Substitutions in a minibinder against NrdR

The target was the transcriptional repressor NrdR from Bdellovibrionota.

Target sequence: MKCPYCSAPDTKVLDSRNLDEGSTIRRRRKCEACQKRFTTFETVELSMPMVIKRDGRREPYKREKILTGIEKACEKRPISAIQIERIIQNIEKAVLDISDKEVNTKDVGNLVMMYLRHLDPVAYIRFAAVYRKFQDVEEFVNELKHDENNQFKINPASNKDENREY

Starting binder sequence: SSKKYIEGIEAYLEIFQDVMKFGEKAELAKYVRMMMRYARKLMKILEKIDGSEEVKEFLKKAEEILEEVQKRLEEEEAAAQ

Computed backbone of the complex, before any changes:
Amino acid sequence: MKCPYCSAPDTKVLDSRNLDEGSTIRRRRKCEACQKRFTTFETVELSMPMVIKRDGRREPYKREKILTGIEKACEKRPISAIQIERIIQNIEKAVLDISDKEVNTKDVGNLVMMYLRHLDPVAYIRFAAVYRKFQDVEEFVNELKHDENNQFKINPASNKDENREY
Amino acid sequence: SSKKYIEGIEAYLEIFQDVMKFGEKAELAKYVRMMMRYARKLMKILEKIDGSEEVKEFLKKAEEILEEVQKRLEEEEAAAQ
């Protein structure tokens, strides 16, 4: 493992511990060049399915989008980074239980809500508010296209929410 | 079609029923009120596109739930002061 401080190519493992019932290995490392210590985490990289968007597009699964959405929902809540990591790992396993090839973005969002509901009620409701806002905008737009002579307008919130779930 | 709006409204009602079970409603009030506004928009559209008695009864029950949620939020906010 390259040292993150001085880029020396090799570092020494001082200690290793199993976390999360053996699914994560925490390693303390020391750079022999600069003597600084740092910690690394090892976990299984899962081959996640493609995500089918509401418009039918296929996109690769992006852990970062789910992580960002959960972190925003958990702002100012007593929820540790370890708890968030555990929930994401559980969500990813649940996504794979649906399919190893394709899942709908709706299924991913519903899984996130399910796990947040049991973790923290405030985070669950915050996440649900953003998730439902996105779905409702899509529903309204489709209905307007179907009703050619019905021109009711809904004042849209910004649709550039990078924290939308997949 | 009316079915999409009914399903969307039902999804909100499920979330609101969960809120009724939680003990920290004061912190949730902002987000729940936001979702209530969107639920009411869906209800208004459904009322315009479907005048059946079945939909009218559904909307009446949905409004009763929204009113109960609003009342519980106000009680929790008063208790937190």

All structures and changes in binding reported here were predicted, not measured.

The first mutant was D18F+M35W. In the starting design, which served as the baseline, D18 on helix 1 formed a salt bridge with target R117 and a hydrogen bond with target Y124, while M35 on helix 2 lay against target A128 and A129. The mutant's affinity was estimated to be far lower than the baseline's. No reliable complex emerged. Phenylalanine can make neither polar bond, and tryptophan may have crowded the alanines.

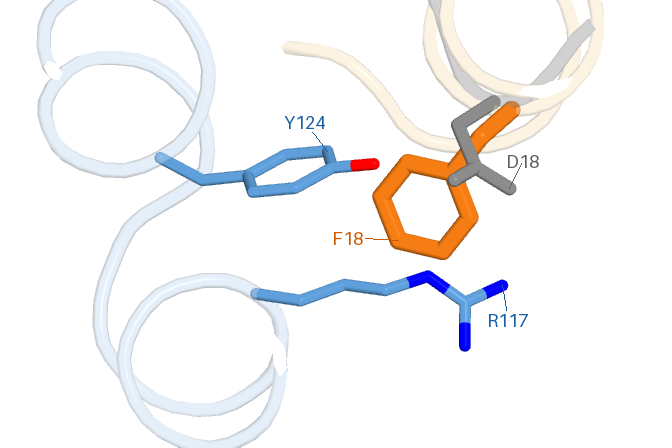
D18F overlaid on the baseline pose near target R117 and Y124, with the old side chain gray, the new one orange and target residues blue. Dashes in these pictures mark polar contacts in a single prediction; the text counts only contacts that most of the models share.

Y12L+I15T+F22K changed Y12, hydrogen-bonded to target D136; I15, which leaned on target R132; and the loop residue F22, which covered target P121, Y124 and I125. It was likely a major setback. The binder could not be placed with confidence, perhaps because too much nonpolar contact was given up at once.

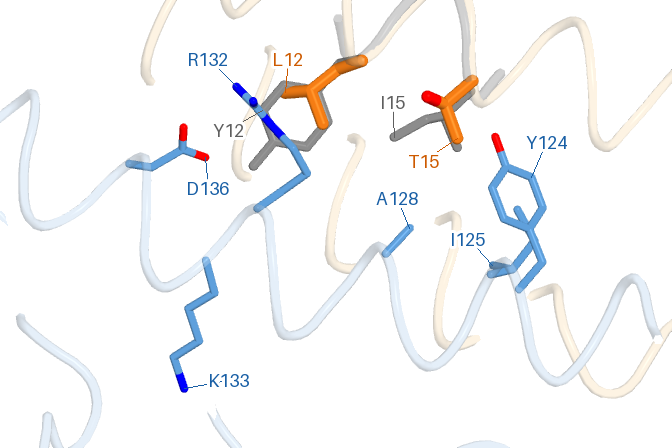
I15T and Y12L overlaid on the baseline pose, with target I125, A128, R132 and D136.

I15W+V32L was examined next. I15 rested against target R132, and V32 on helix 2 only grazed target I125. Predicted binding was greatly diminished. W15 reached target I125, A128 and A129 and hydrogen-bonded to the I125 backbone, while L32 made no lasting contact. Binder D18, F22 and M35 each lost a packing contact, suggesting that the bulky indole displaced its neighbors.

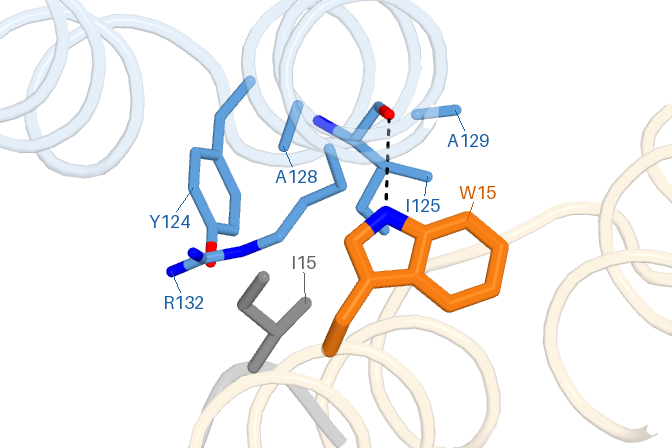
I15W beside target I125, A128, A129 and R132.

In S1N+L28D+I49L, only L28 on helix 2 had been well engaged, against target V122 and I125. S1 brushed target E143, and I49 had no steady partner. The complex was likely looser than the baseline's. D28 formed a salt bridge with target R126, but this apparently did not repay the lost hydrophobic contact. Neither N1 nor L49 engaged the target.

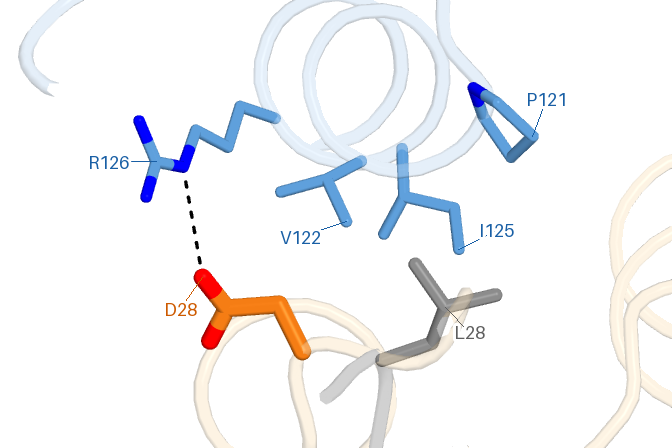
L28D among target V122, I125 and R126.

Y5F+Y12W altered two helix 1 tyrosines: Y5 lay against target F140 and E143, and Y12 against target R132 and D136. Estimated affinity fell far below the baseline's. W12 kept the same partners and a hydrogen bond to D136, but F5 touched only F140, the binder shifted, and its M35 left target A128. These modest changes did not clearly explain so large a drop.

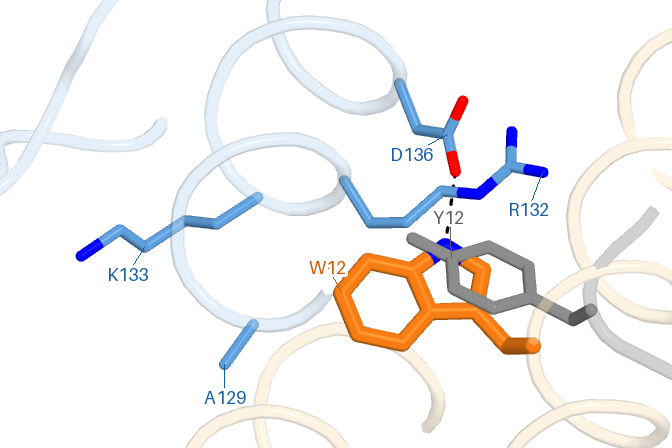
Y12W beside target R132 and D136.

D18P+L28P+Y38F replaced the partner of target R117 and Y124, the leucine over target V122 and I125, and a helix 2 tyrosine lying along target K133. It was likely a severe setback. No dependable pose was found. Proline lacks the backbone NH that a helix needs, so introducing one into each helix plausibly disturbed the fold.

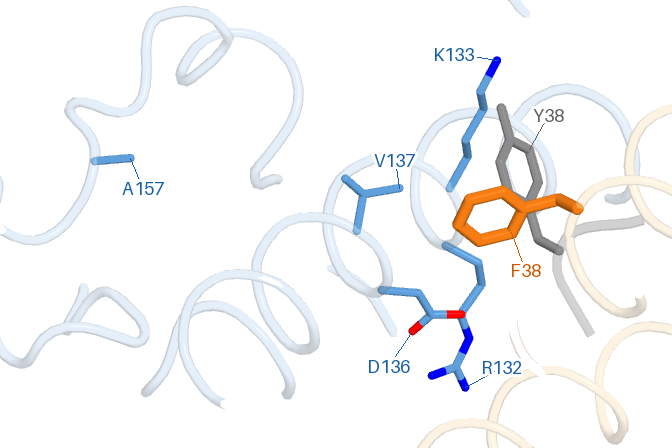
Y38F near target R132, K133 and D136.

The next mutant was K4H+Y31W+L42Y. K4 on helix 1 skimmed target E139; on helix 2, Y31 rested on target R126 and A129, and L42 on target F140. Binding was predicted to weaken. H4 and Y42 hydrogen-bonded to target E139 and D136, respectively, and W31 kept the tyrosine's partners. However, the pose moved and both Y5 and residue 42 left target F140, whose burial may have mattered more than the new bonds.

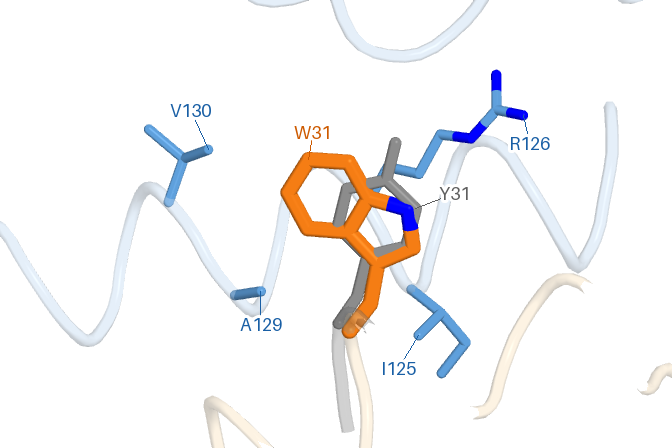
Y31W beside target R126 and A129.

G8D+F22N changed G8 on helix 1, whose backbone hydrogen-bonded to target R132, and F22, which covered target P121, Y124 and I125. The complex was likely much looser than the baseline's. Its geometry was uncertain. Asparagine is a poor match for that nonpolar patch, and D8 may have been repelled by target D136.

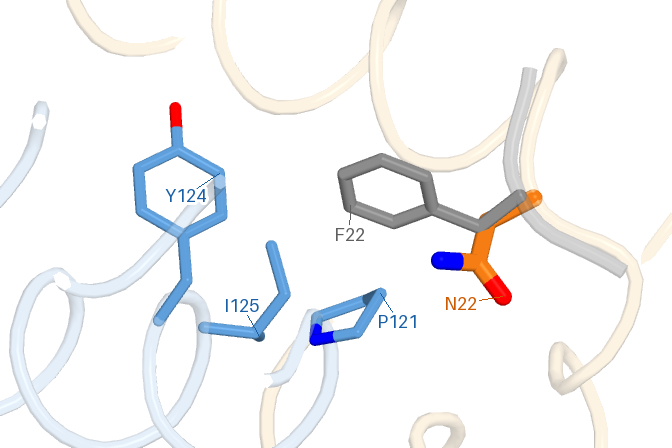
F22N near target P121, Y124 and I125.

E27D+L42Q shortened E27 on helix 2, salt-bridged to target R77, and made the leucine against target F140 polar. Affinity was estimated to be lower than the baseline's. Neither new side chain held a contact, the pose shifted, and binder Y5 and Y12 lost packing against target F140 and D136, respectively. Uncovering F140 was again a plausible cause.

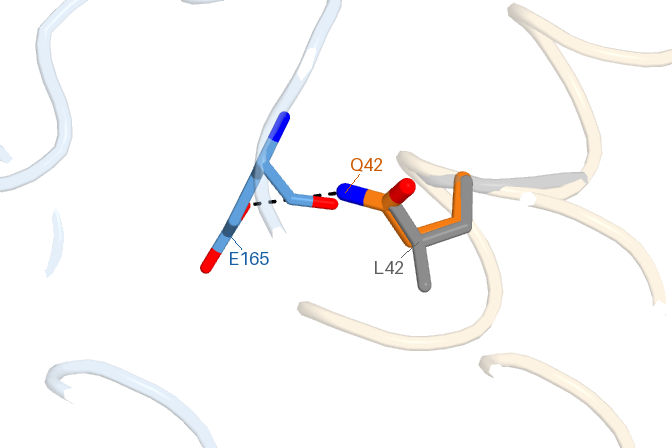
L42Q near target E165, with the baseline binder overlaid on the new pose.

Y5A+V19L+E24D involved Y5, against target F140 and E143; V19, against target I125; and loop residue E24, at the fringe of target R77 and V122. It was likely a large step backward. No trustworthy placement resulted. Alanine could hardly have covered F140 as the ring did, though the other substitutions may have contributed.

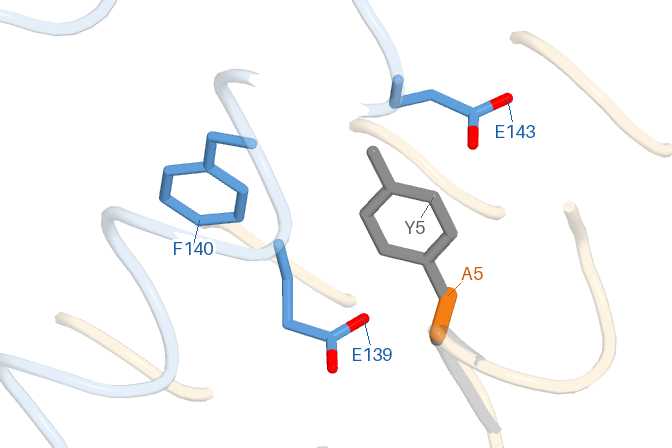
Y5A overlaid on the baseline pose near target F140 and E143.

G8A+D18P+E27S was then examined, at positions bonded to target R132, R117 and R77, respectively. Computed binding was sharply reduced. The binder found no well-defined pose. Proline both removed the R117 salt bridge and probably strained helix 1, so little could be concluded about A8 or S27.

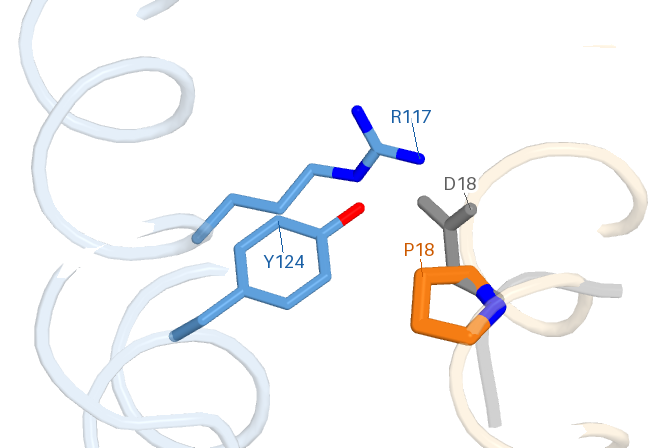
D18P overlaid on the baseline pose near target R117 and Y124.

L28F+Y38L changed L28, over target V122 and I125, and Y38, along target K133. The complex was likely tighter than the baseline's. Both new residues kept those partners. Binder K4 gained a hydrogen bond to the target E139 backbone, and binder E24 and M34 settled against target V122 and K133, although E27 lost its salt bridge to target R77. A larger side chain at 28 and a smaller one at 38 may have seated helix 2 better, but their effects were not separated. This mutant became the baseline.

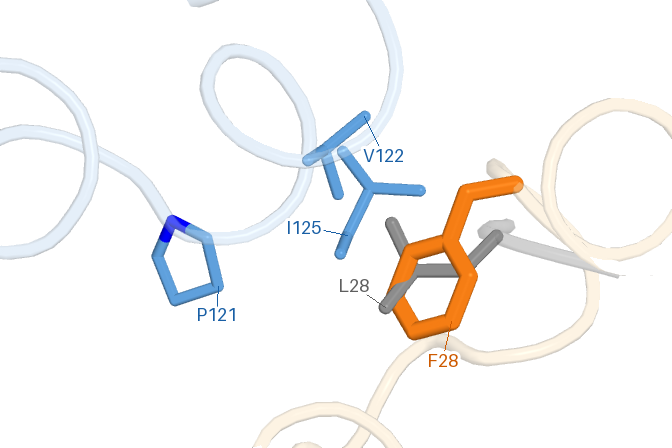
L28F against target P121, V122 and I125.

K4R+G8S+E27K was built on that design. There, K4 bonded to the target E139 backbone and paired with target E143, G8 scarcely reached target R132, and E27 touched target V122 and paired with target R126. Affinity was estimated to be higher than the baseline's. R4 kept the backbone bond and paired with E139 instead. S8 hydrogen-bonded to target R132 and D136 and touched target F140, suggesting that a small hydroxyl suited this gap. K27 stayed on V122 but lay near the like-charged target R77, so it may not have helped. All three substitutions were carried into the new baseline.

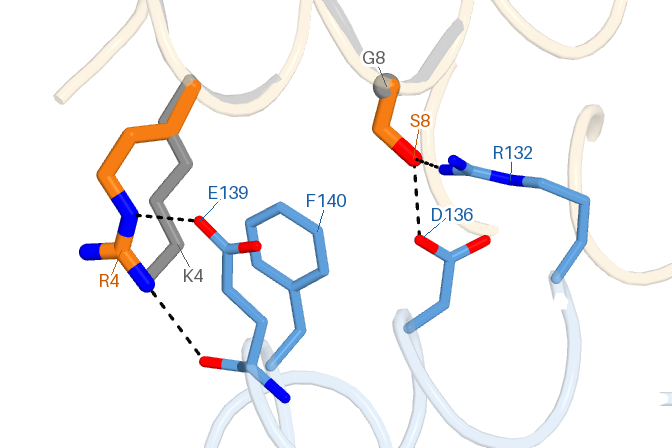
K4R and G8S with target R132, D136, E139 and F140, the previous binder overlaid on the new pose.

R4K+S8Y+F22W altered R4, paired with target E139; S8, bonded to target R132 and D136; and F22, over target P121, Y124 and I125. It was likely a heavy setback. No credible complex was obtained. Lysine had been tolerated at position 4 before, making crowding by Y8 or W22 the likelier cause.

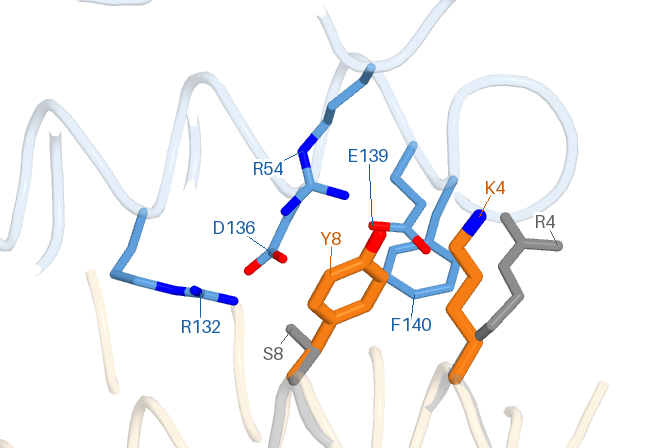
S8Y and R4K overlaid on the baseline pose, with target R132, D136, E139 and F140.

V19I+I45P changed V19, against target I125, and I45 on helix 2, against target E143. Predicted binding was strongly diminished. Both positions kept their partners; binder I15 gained target A128, while K27 lost target V122. The contacts did not explain the loss, though proline may have destabilized helix 2.

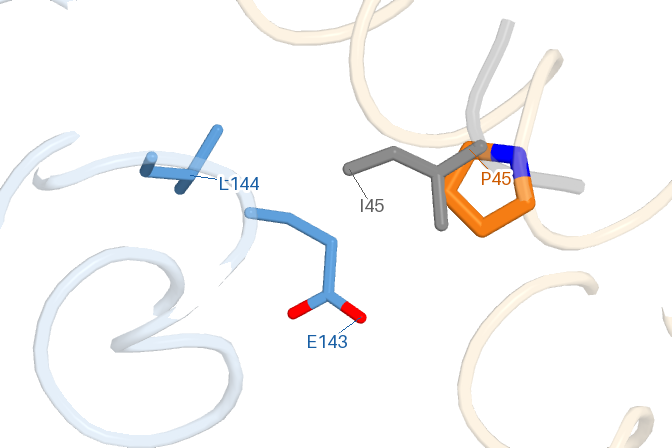
I45P near target E143 and L144.

Y31H+L42Y+I45S replaced helix 2 residues lying against target R126 and A129, F140, and E143, respectively. The complex was likely looser than the baseline's. H31 kept its partners, Y42 hydrogen-bonded to target D136, and S45 lost touch. Binder R4 and Y5 both came off target F140, suggesting that the cluster around this ring had opened.

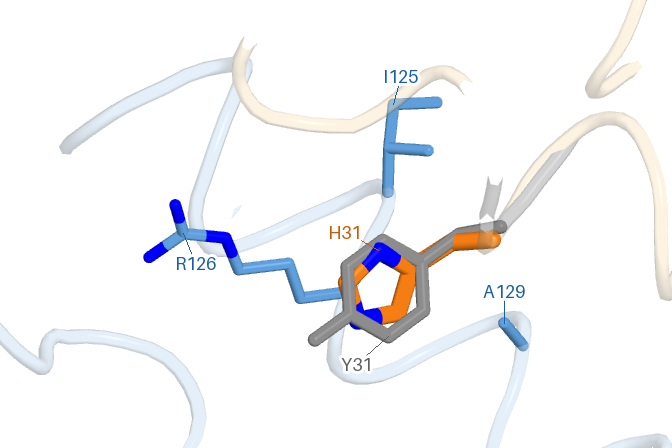
Y31H beside target R126 and A129.

E24W+F28Y+M35K changed E24, now paired with target R77; F28, over target V122 and I125; and M35, against target A129. Estimated affinity was far below the baseline's. The pose could not be established. Losing the salt bridge, or burying a hydroxyl or a lysine charge against nonpolar surface, could each have been responsible.

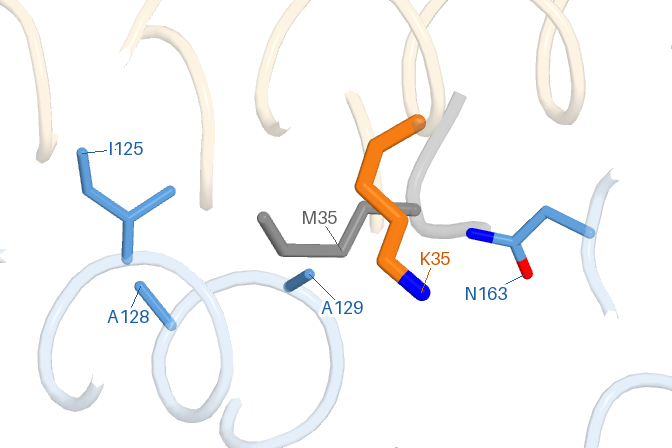
M35K near target I125, A128 and A129.

E24D+L42F+I45L altered the partners of target R77, F140 and E143, respectively. It was likely a setback. The shorter D24 no longer engaged the target. F42 and L45 both touched target F140, but binder R4 and Y5 lost it, and S8 lost its hydrogen bond to target R132. Helix 2 may have gained contact at the expense of helix 1.

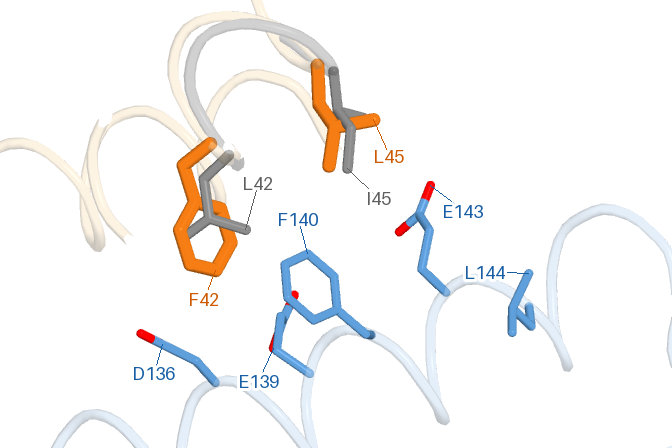
L42F and I45L among target D136, E139, F140 and E143.

The best design overall was the starting binder with K4R+G8S+E27K+L28F+Y38L. Its modelled interface was confident, and it was predicted to bind far better than the start.

Final binder sequence: SSKRYIESIEAYLEIFQDVMKFGEKAKFAKYVRMMMRLARKLMKILEKIDGSEEVKEFLKKAEEILEEVQKRLEEEEAAAQ

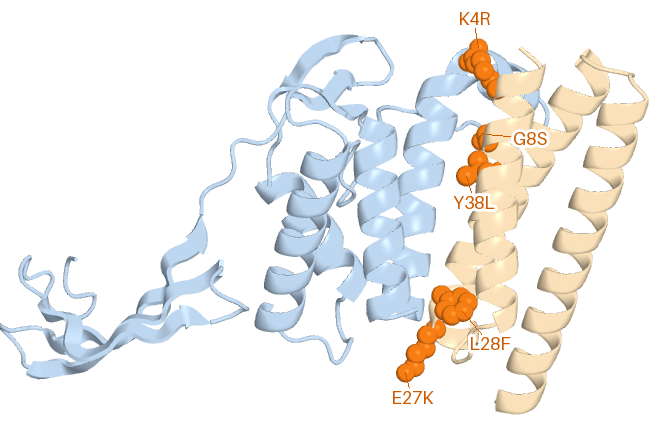
The final complex, with the target pale blue, the binder pale orange and side chains that differ from the start as orange spheres.

The predictions favored a binder that covered two nonpolar areas of the target, although substitutions were always tested in groups, leaving individual preferences as inferences. Around target P121, V122, Y124 and I125, they favored phenylalanine at binder positions 22 and 28, with V19 alongside. Around target F140, they favored Y5 and L42; every mutant that replaced L42 also pulled Y5 off that ring. Between these areas, binder I15, Y31, M34, M35 and L38 supplied hydrophobic contact with target R126, A129, R132 and K133.

The favored polar groups were arginine at 4 for target E139, a small hydroxyl at 8 for target R132 and D136, tyrosine at 12 for D136, aspartate at 18 for target R117 and Y124, and glutamate at 24 for target R77. An acid at 27 was dispensable. The predictions argued against helical prolines, large rings at 8, 15 or 35, polar replacements at 22 or 28, and new polar bonds gained at the cost of hydrophobic packing.